User: How does a nanobody grip a surface where nonpolar side chains and exposed backbone lie among charged residues? The target is the Activator of Hsp90 ATPase homologue 1/2-like C-terminal domain-containing protein from Nocardia terpenica.

Target sequence: MSADDTVTNLRRPPVRQSVLVRSTRPHTFDTFVRTLGTWWPLVPYSAGREQVREVRFDRFVGGRVYEIRSDGTEFDWGRVLSWDPPHRFTLTWTMTSAPTEVELSFTELAPALTRVTVEHRGWDKLTDDELAAACALPGGYTGGAYDLGWAHILRCLVSAVEGADPCDVDA

Starting nanobody: QVQLQESGGGLVQPGGSLRLSCAASGSDVRYAYVGWYRQAPGKQREPVAISLSEGITFYAEPVKGRFTISRDNAQNKVYLQMNSLKPEDTAVYYCWLFDFERRKPSWGQGTQVTVSS

Modelled complex:
């Protein structure tokens, strides 16, 4: 029965997405954290959408990652749990109904080639209704809003780091 | 409290069309994910059409090209235009909304759509 227990424990495995970025690891990492509000697709992946003027990333354990809107109000995305530049960081993710956890990893594959991987975990903390809302696309949370959303977000990071045109969500 | 009220369901012949409407209160559809789910007898509730924003929409494969989700931000409403209806589209259709500020999904009461000759 140990195999059944193992499968049950992984009923809602992490969402994982990766991209390759043709740049150095430090540059890729810095673009991610230092210019987050300029490349992140704020519509639709923020609470304030068009009203967001800035996204701040406090780069230390316990720091906030949050948006600031045109009227000065703030909305927290998460808090920094671990901070290991230029290799990785983890956040609590407080935009879900129950807090989840996001890990960003930056792997140097070659001097000018970096793999960025996001792992978003903790989905077992949500009820089925809350999960449907967080992952409300055909196919559940695998192939759902966060799975496709992280893929879109990471494509926008590639565009920002490589100096390409702004991320096109129509693609 | 977020409330969603559907209308526009009914009986229609195969090949016909219906437009479902969902009036929202307590949340601004402009800043929300919105969508439509359906549940046929004996089946699990399934997503039909989801709009993350005006420019980002997703459809279940059986309805692609036939159904269109849209928003009216001024009236705070969400629509589902259903064309070329088939008997297998028969279900209760539920309006759905997720508001980041409230971090809580909301569901309508449902409206019946029956496609039968």
């Amino acid at each position: 029965m140990s195999a059944d227990d193992t499968v049950t424990n992984l009923r809602r495995p992490p969402v994982r997405q990766s991209v390759l970025v043709r740049s150095t690891r430090p540059h890729t990492f810095d673009t991610f954290v230092r210019t987050l509000g300029t490349w992140w697709p704020l519509v639709p992946y923020s609470a304030g959408r068009e009203q967001v003027r800035e996204v701040r990333f406090d780069r230390f354990v316990g720091g906030r990652v949050y948006e600031i809107r045109s009227d000065g109000t703030e909305f927290d995305w998460g808090r920094v749990l671990s901070w290991d530049p230029p290799h990785r960081f983890t956040l609590t993710w407080t935009m879900t109904s129950a807090p989840t956890e996001v890990e960003l990893s930056f792997t140097e594959l070659a001097p000018a080639l970096t793999r960025v991987t996001v792992e978003h975990r903790g989905w077992d903390k949500l009820t089925d209704d809350e999960l449907a809302a967080a992952c409300a696309l055909p196919g559940g949370y695998t192939g759902g809003a966060y799975d496709l959303g992280w893929a879109h977000i990471l494509r926008c990071l590639v565009s920002a780091v490589e100096g390409a045109d702004p991320c096109d969500v129509d693609a | 409290q977020v409330q969603l009220q559907e209308s526009g369901g009914g009986l229609v012949q195969p090949g016909g069309s219906l437009r479902l409407s969902c009036a929202a209160s307590g949340s601004d559809v402009r800043y929300a994910y919105v969508g439509w789910y359906r549940q046929a007898p004996g089946k699990q509730r399934e997503p039909v059409a989801i709009s993350l924003s005006e420019g980002i929409t997703f459809y279940a494969e059986p309805v692609k090209g036939r159904f269109t989700i849209s928003r009216d931000n001024a009236q705070n409403k969400v629509y589902l235009q259903m064309n070329s209806l088939k008997p297998e589209d028969t279900a209760v259709y539920y309006c759905w909304l997720f508001d980041f500020e409230r971090r809580k999904p909301s569901w309508g009461q449902g409206t019946q759509v029956t496609v039968s000759s």

Model: It has to cover nonpolar patches without stranding polar groups. Every structure and binding effect discussed here is computed, not measured. Numbering is sequential along each chain, with no antibody scheme, and mutations always belong to the binder.

User: What do R30K and A32S do in CDR1?

Model: This candidate comes out ahead in the prediction and becomes the running best. Both positions graze target Arg49 before and after, and Lys30 also brushes target Glu50. That charge pairing may help, but such faint contacts explain little.

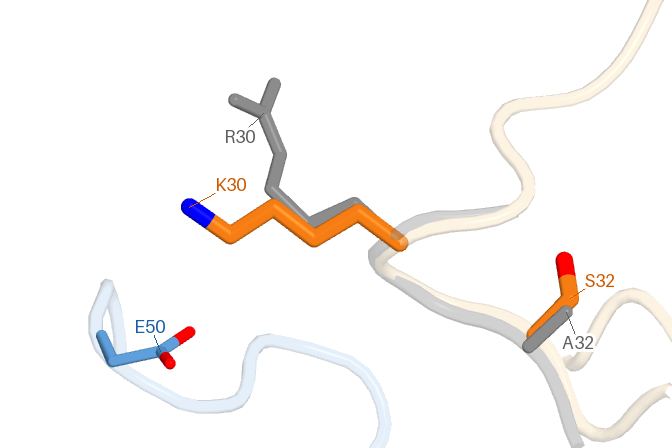
R30K and A32S near target Glu50, with old side chains gray, new ones orange and target residues blue. Only one of the repeated predictions is pictured each time, with dashes for its possible hydrogen bonds; only those that persist from model to model count as bonds in the text.

User: What about F58K in CDR2?

Model: Predicted affinity decreases, so it is dropped. Phe58 rests on target Leu148, whereas lysine lies against target Leu137 and Pro138. Here the new contacts apparently fail to replace the old one.

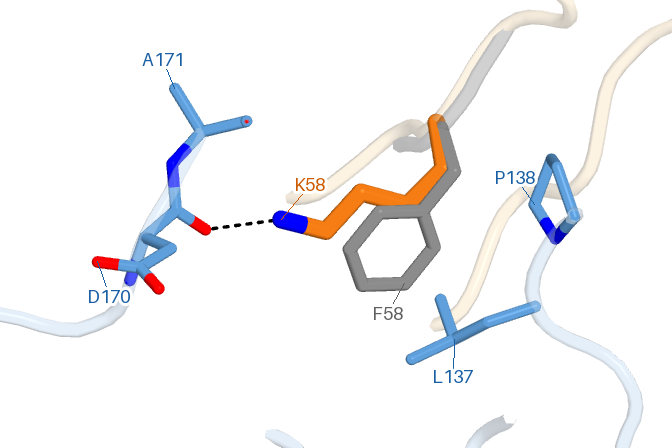
F58K with target Leu137 and Pro138, the old binder overlaid on the new pose.

User: And G55Y in CDR2, with F100M and P105L in CDR3?

Model: The modelled interaction gets stronger, and all three are kept. Tyr55 makes no lasting contact, while Met100 covers target Ala47 and Met95 as phenylalanine does. Leu105 retains proline's contact with target Ala133 and extends to Glu130. CDR1 gains hydrogen bonds to target Pro44, Arg49 and Glu50, though binder Arg103 loses one to Ser97. No single mutation can take the credit.

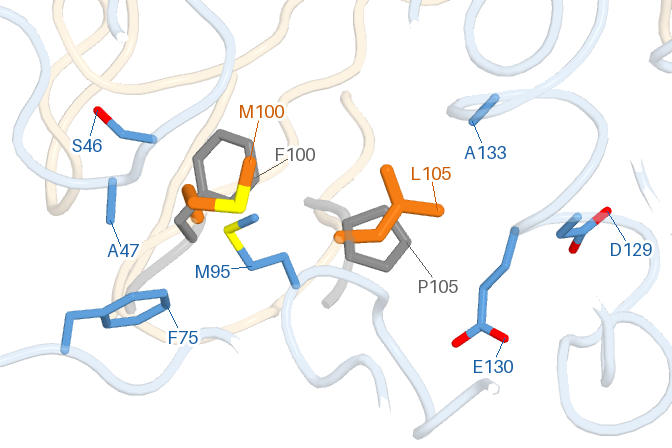
F100M and P105L with target Ala47, Met95, Glu130 and Ala133.

User: How do L52M and S53Q in CDR2 fare with W96L in CDR3?

Model: The calculation strongly disfavors them, and they are discarded. In the running best, Leu52 sits on target Pro44 and Tyr45, Ser53 skims the same loop, and Trp96 covers target Ala133. The variant has no reliable placement, so the cause is unclear.

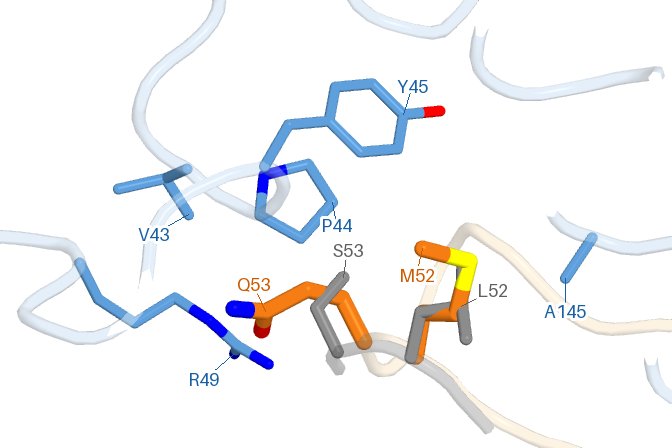
L52M and S53Q beside target Pro44, Tyr45 and Arg49.

User: What happens with Y31Q in CDR1?

Model: Predicted affinity is essentially unchanged, and tyrosine stays. Tyr31 leans on target Arg49 and hydrogen-bonds to Glu50 and Gln51; glutamine bonds to the target's Ala47 backbone instead. One polar arrangement seems to substitute for another.

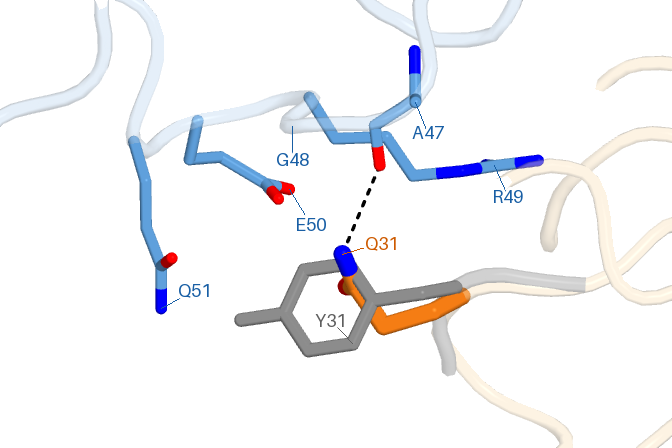
Y31Q with target Ala47, Arg49, Glu50 and Gln51.

User: What does F58K do on the current running best?

Model: This time it is expected to enhance affinity, and it is carried forward. Phenylalanine touches target Ala145 and Leu148; lysine keeps Leu148 and adds Leu137 and Gly143, plausibly through its hydrocarbon stem. Binder Tyr33 and Ile50 settle onto target Ala145, although Tyr33 loses its bond to Pro44. The reversal suggests that the mutations adopted in between change how lysine fits.

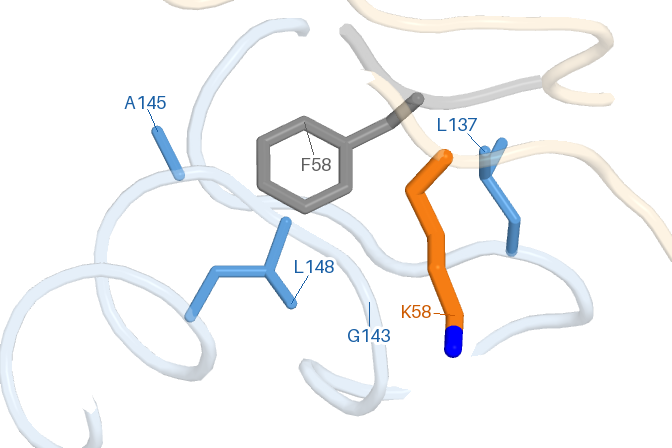
F58K among target Leu137, Gly143, Ala145 and Leu148.

User: And S53Y in CDR2?

Model: It falls far behind in the prediction, so serine remains. Ser53 lies against target Pro44, and with tyrosine no convincing complex emerges. As this mutation comes alone, a lack of room for the ring is a reasonable inference.

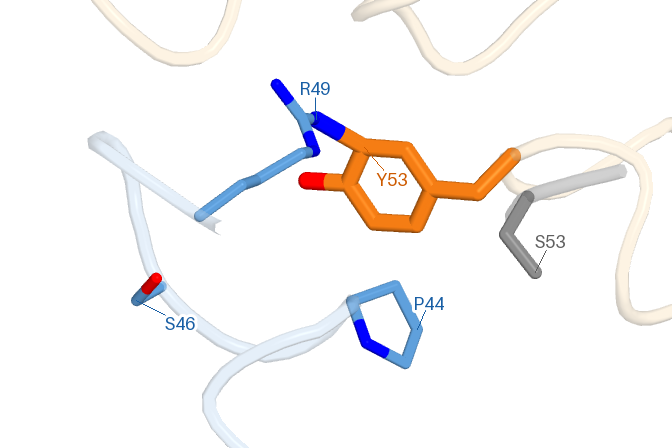
S53Y beside target Pro44, Ser46 and Arg49.

User: What about K58R?

Model: The modelled interaction holds level, and lysine is retained. Arginine keeps target Leu148 and forms a salt bridge with Asp170, but gives up Leu137 and Gly143. The ion pair may simply offset the lost packing.

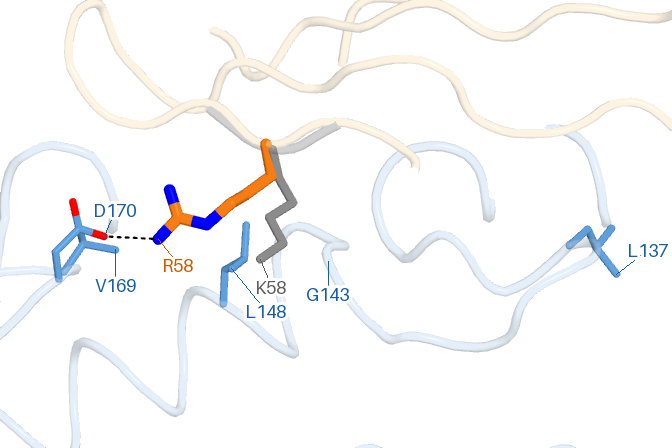
K58R with target Leu137, Gly143, Leu148 and Asp170.

User: How about I56V in CDR2, plus M100F and L105N in CDR3?

Model: Predicted affinity decreases sharply, and none is adopted. Ile56 normally meets target Pro44 and Val169, Met100 covers Ser46, Ala47 and Met95, and Leu105 lies along Glu130, Ala132 and Ala133. The variant's position is uncertain. Earlier designs accommodate Phe100, so suspicion leans toward the shorter valine or polar asparagine.

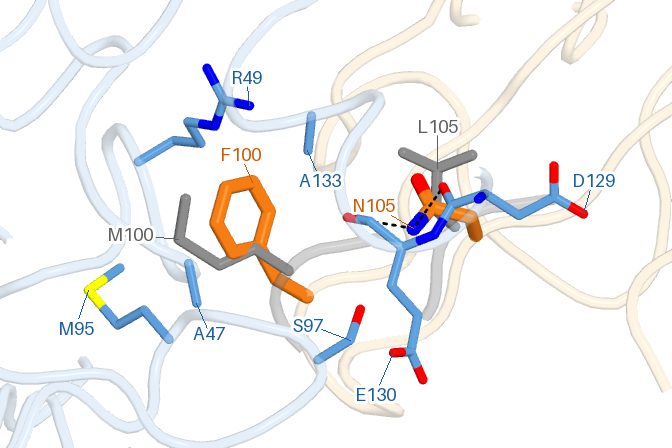
M100F and L105N with target Ala47, Met95, Glu130 and Ala133.

User: What do W96E and R103N do in CDR3?

Model: They are expected to reduce affinity greatly, with no dependable binding mode, and are set aside. Trp96 covers target Ala132 and Ala133, a poor place to bury a charge. Arg103 rests on target Phe75 and Thr94 and hydrogen-bonds to the Asp76 and Thr94 backbone, probably beyond asparagine's reach. Either mutation could be responsible.

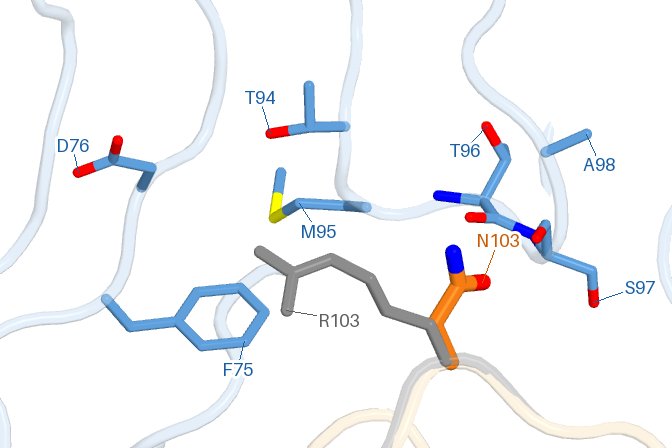
R103N overlaid on the earlier pose, near target Phe75, Asp76 and Thr94.

User: And S32A in CDR1 with K58Y in CDR2?

Model: The pair comes out behind in the prediction, leaving the running best intact. Ser32's backbone bonds to target Arg49, which alanine only grazes. Tyr58 keeps target Leu148 but not Leu137 or Gly143, and binder Tyr33 and Ile50 leave Ala145. This resembles the earlier Phe58 arrangement, though the two mutations' effects cannot be separated.

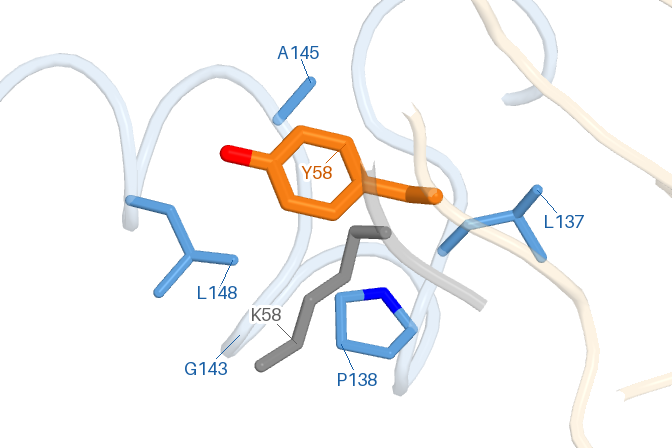
K58Y with target Leu137, Gly143, Ala145 and Leu148.

User: What about L52G and Y59D in CDR2, with E101V in CDR3?

Model: This candidate is heavily disfavored by the calculation and is not kept. No trustworthy pose is found. Glycine removes the side chain spanning target Pro44, Tyr45, Ala145 and Leu148, while valine cannot form Glu101's salt bridge with target Arg69. Both look costlier than replacing Tyr59, which hardly reaches target Leu137.

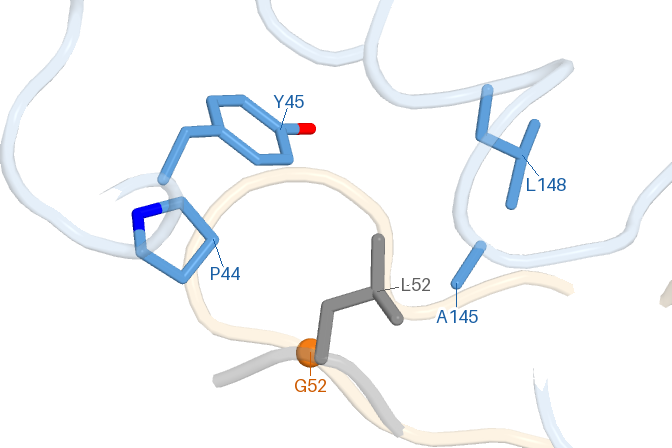
L52G overlaid on the earlier pose, among target Pro44, Tyr45, Ala145 and Leu148.

User: How do S32Y in CDR1 and L105S in CDR3 fare?

Model: The modelled interaction gets much weaker, with no well-defined complex, so both are dropped. Tyrosine might crowd the spot where Ser32's backbone bonds to target Arg49. Serine at 105 offers little to replace leucine's cover of target Glu130, Ala132 and Ala133.

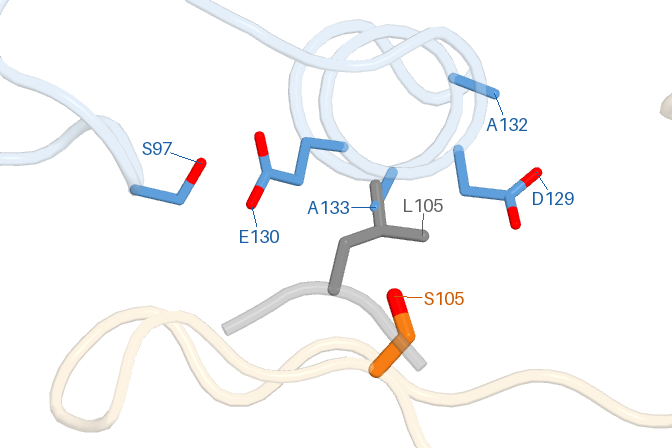
L105S beside target Glu130, Ala132 and Ala133.

User: And Y33M in CDR1 with Y55R in CDR2?

Model: Predicted affinity decreases steeply, and both tyrosines stay. Tyr33 bridges target Pro44 and Ala145, whereas methionine merely brushes Arg49. Binder Ile50 also leaves target Gly144 and Ala145, and Lys30 loses its backbone bond to Arg49. Position 55 is peripheral either way, making the missing ring at 33 the likelier cause.

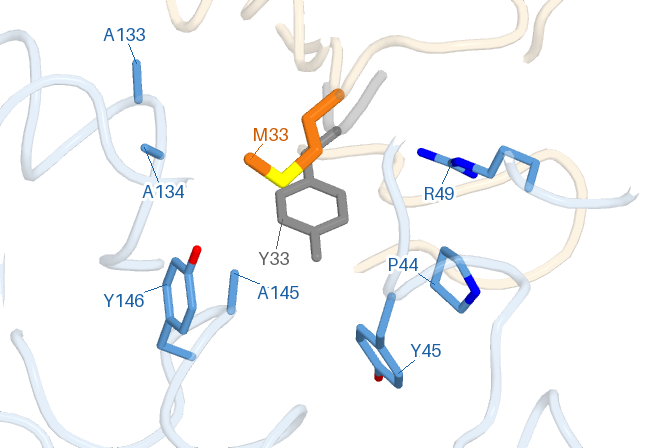
Y33M with target Pro44, Arg49 and Ala145.

User: What happens with I50V and L52I in CDR2, plus R103E in CDR3?

Model: They come out far behind in the prediction, without a credible placement, and are discarded. Shortening Ile50 could loosen its fit on target Gly144 and Ala145, and isoleucine branches differently from Leu52 near Pro44. Glutamate cannot donate Arg103's hydrogen bonds to the target's backbone carbonyls, an appealing but unproven explanation.

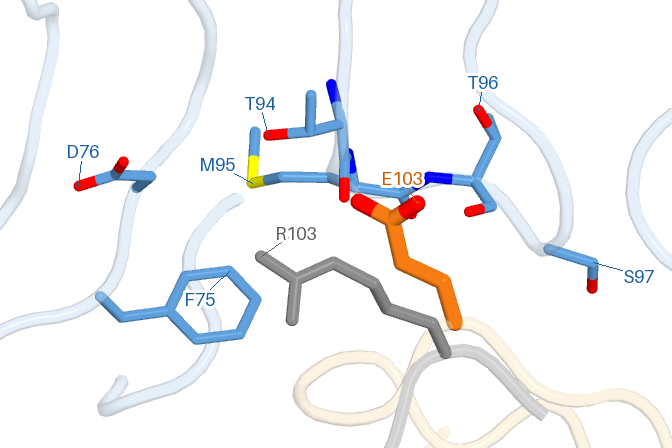
R103E overlaid on the earlier pose, near target Phe75, Asp76 and Thr94.

User: What about L52M and Y55D in CDR2?

Model: The calculation shows no clear preference, so the running best stands. Met52 loses target Tyr45 but keeps Pro44, Ala145, Leu148 and the backbone bond to Arg49. Tyr55 only skims target Val169, and aspartate finds no steady partner. Methionine's tolerance here points to S53Q or W96L in the earlier L52M candidate, although the background differs.

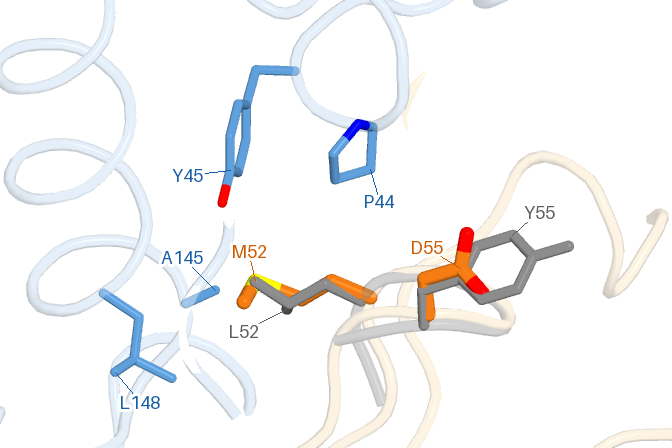
L52M and Y55D with target Pro44, Tyr45, Ala145 and Leu148.

User: Which design is best overall?

Model: The one carrying R30K, A32S, G55Y, K58 from the F58K mutation, F100M and P105L. Its predicted affinity is far above the start's, and its interface is modelled with confidence.

Final nanobody: QVQLQESGGGLVQPGGSLRLSCAASGSDVKYSYVGWYRQAPGKQREPVAISLSEYITKYAEPVKGRFTISRDNAQNKVYLQMNSLKPEDTAVYYCWLFDMERRKLSWGQGTQVTVSS

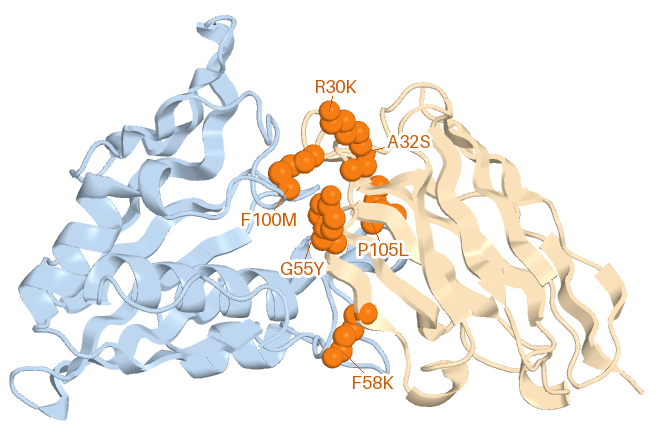
The final complex, target pale blue and binder pale orange, with side chains changed from the start as orange spheres.

User: So what does this target want from a binder?

Model: The predictions favor close nonpolar packing over target Pro44, Ala145 and Leu148, supplied by binder Tyr33, Ile50 and leucine or methionine at 52, with small Ser53 alongside. Binder position 58 suits lysine or arginine once the surrounding mutations are present. Binder Trp96 and Leu105 cover target Ala132 and Ala133, and Met100 covers Ala47 and Met95.

The modelled polar anchors are binder Arg103 on the target's Asp76 and Thr94 backbone, Glu101 on target Arg69, and the CDR1 backbone on target Arg49. Binder positions 31 and 55 appear more permissive.

The calculation most directly disfavors a bulky ring at 53. It also argues against shrinking the nonpolar side chains, making them polar, or replacing Arg103, though that evidence comes from combined mutations.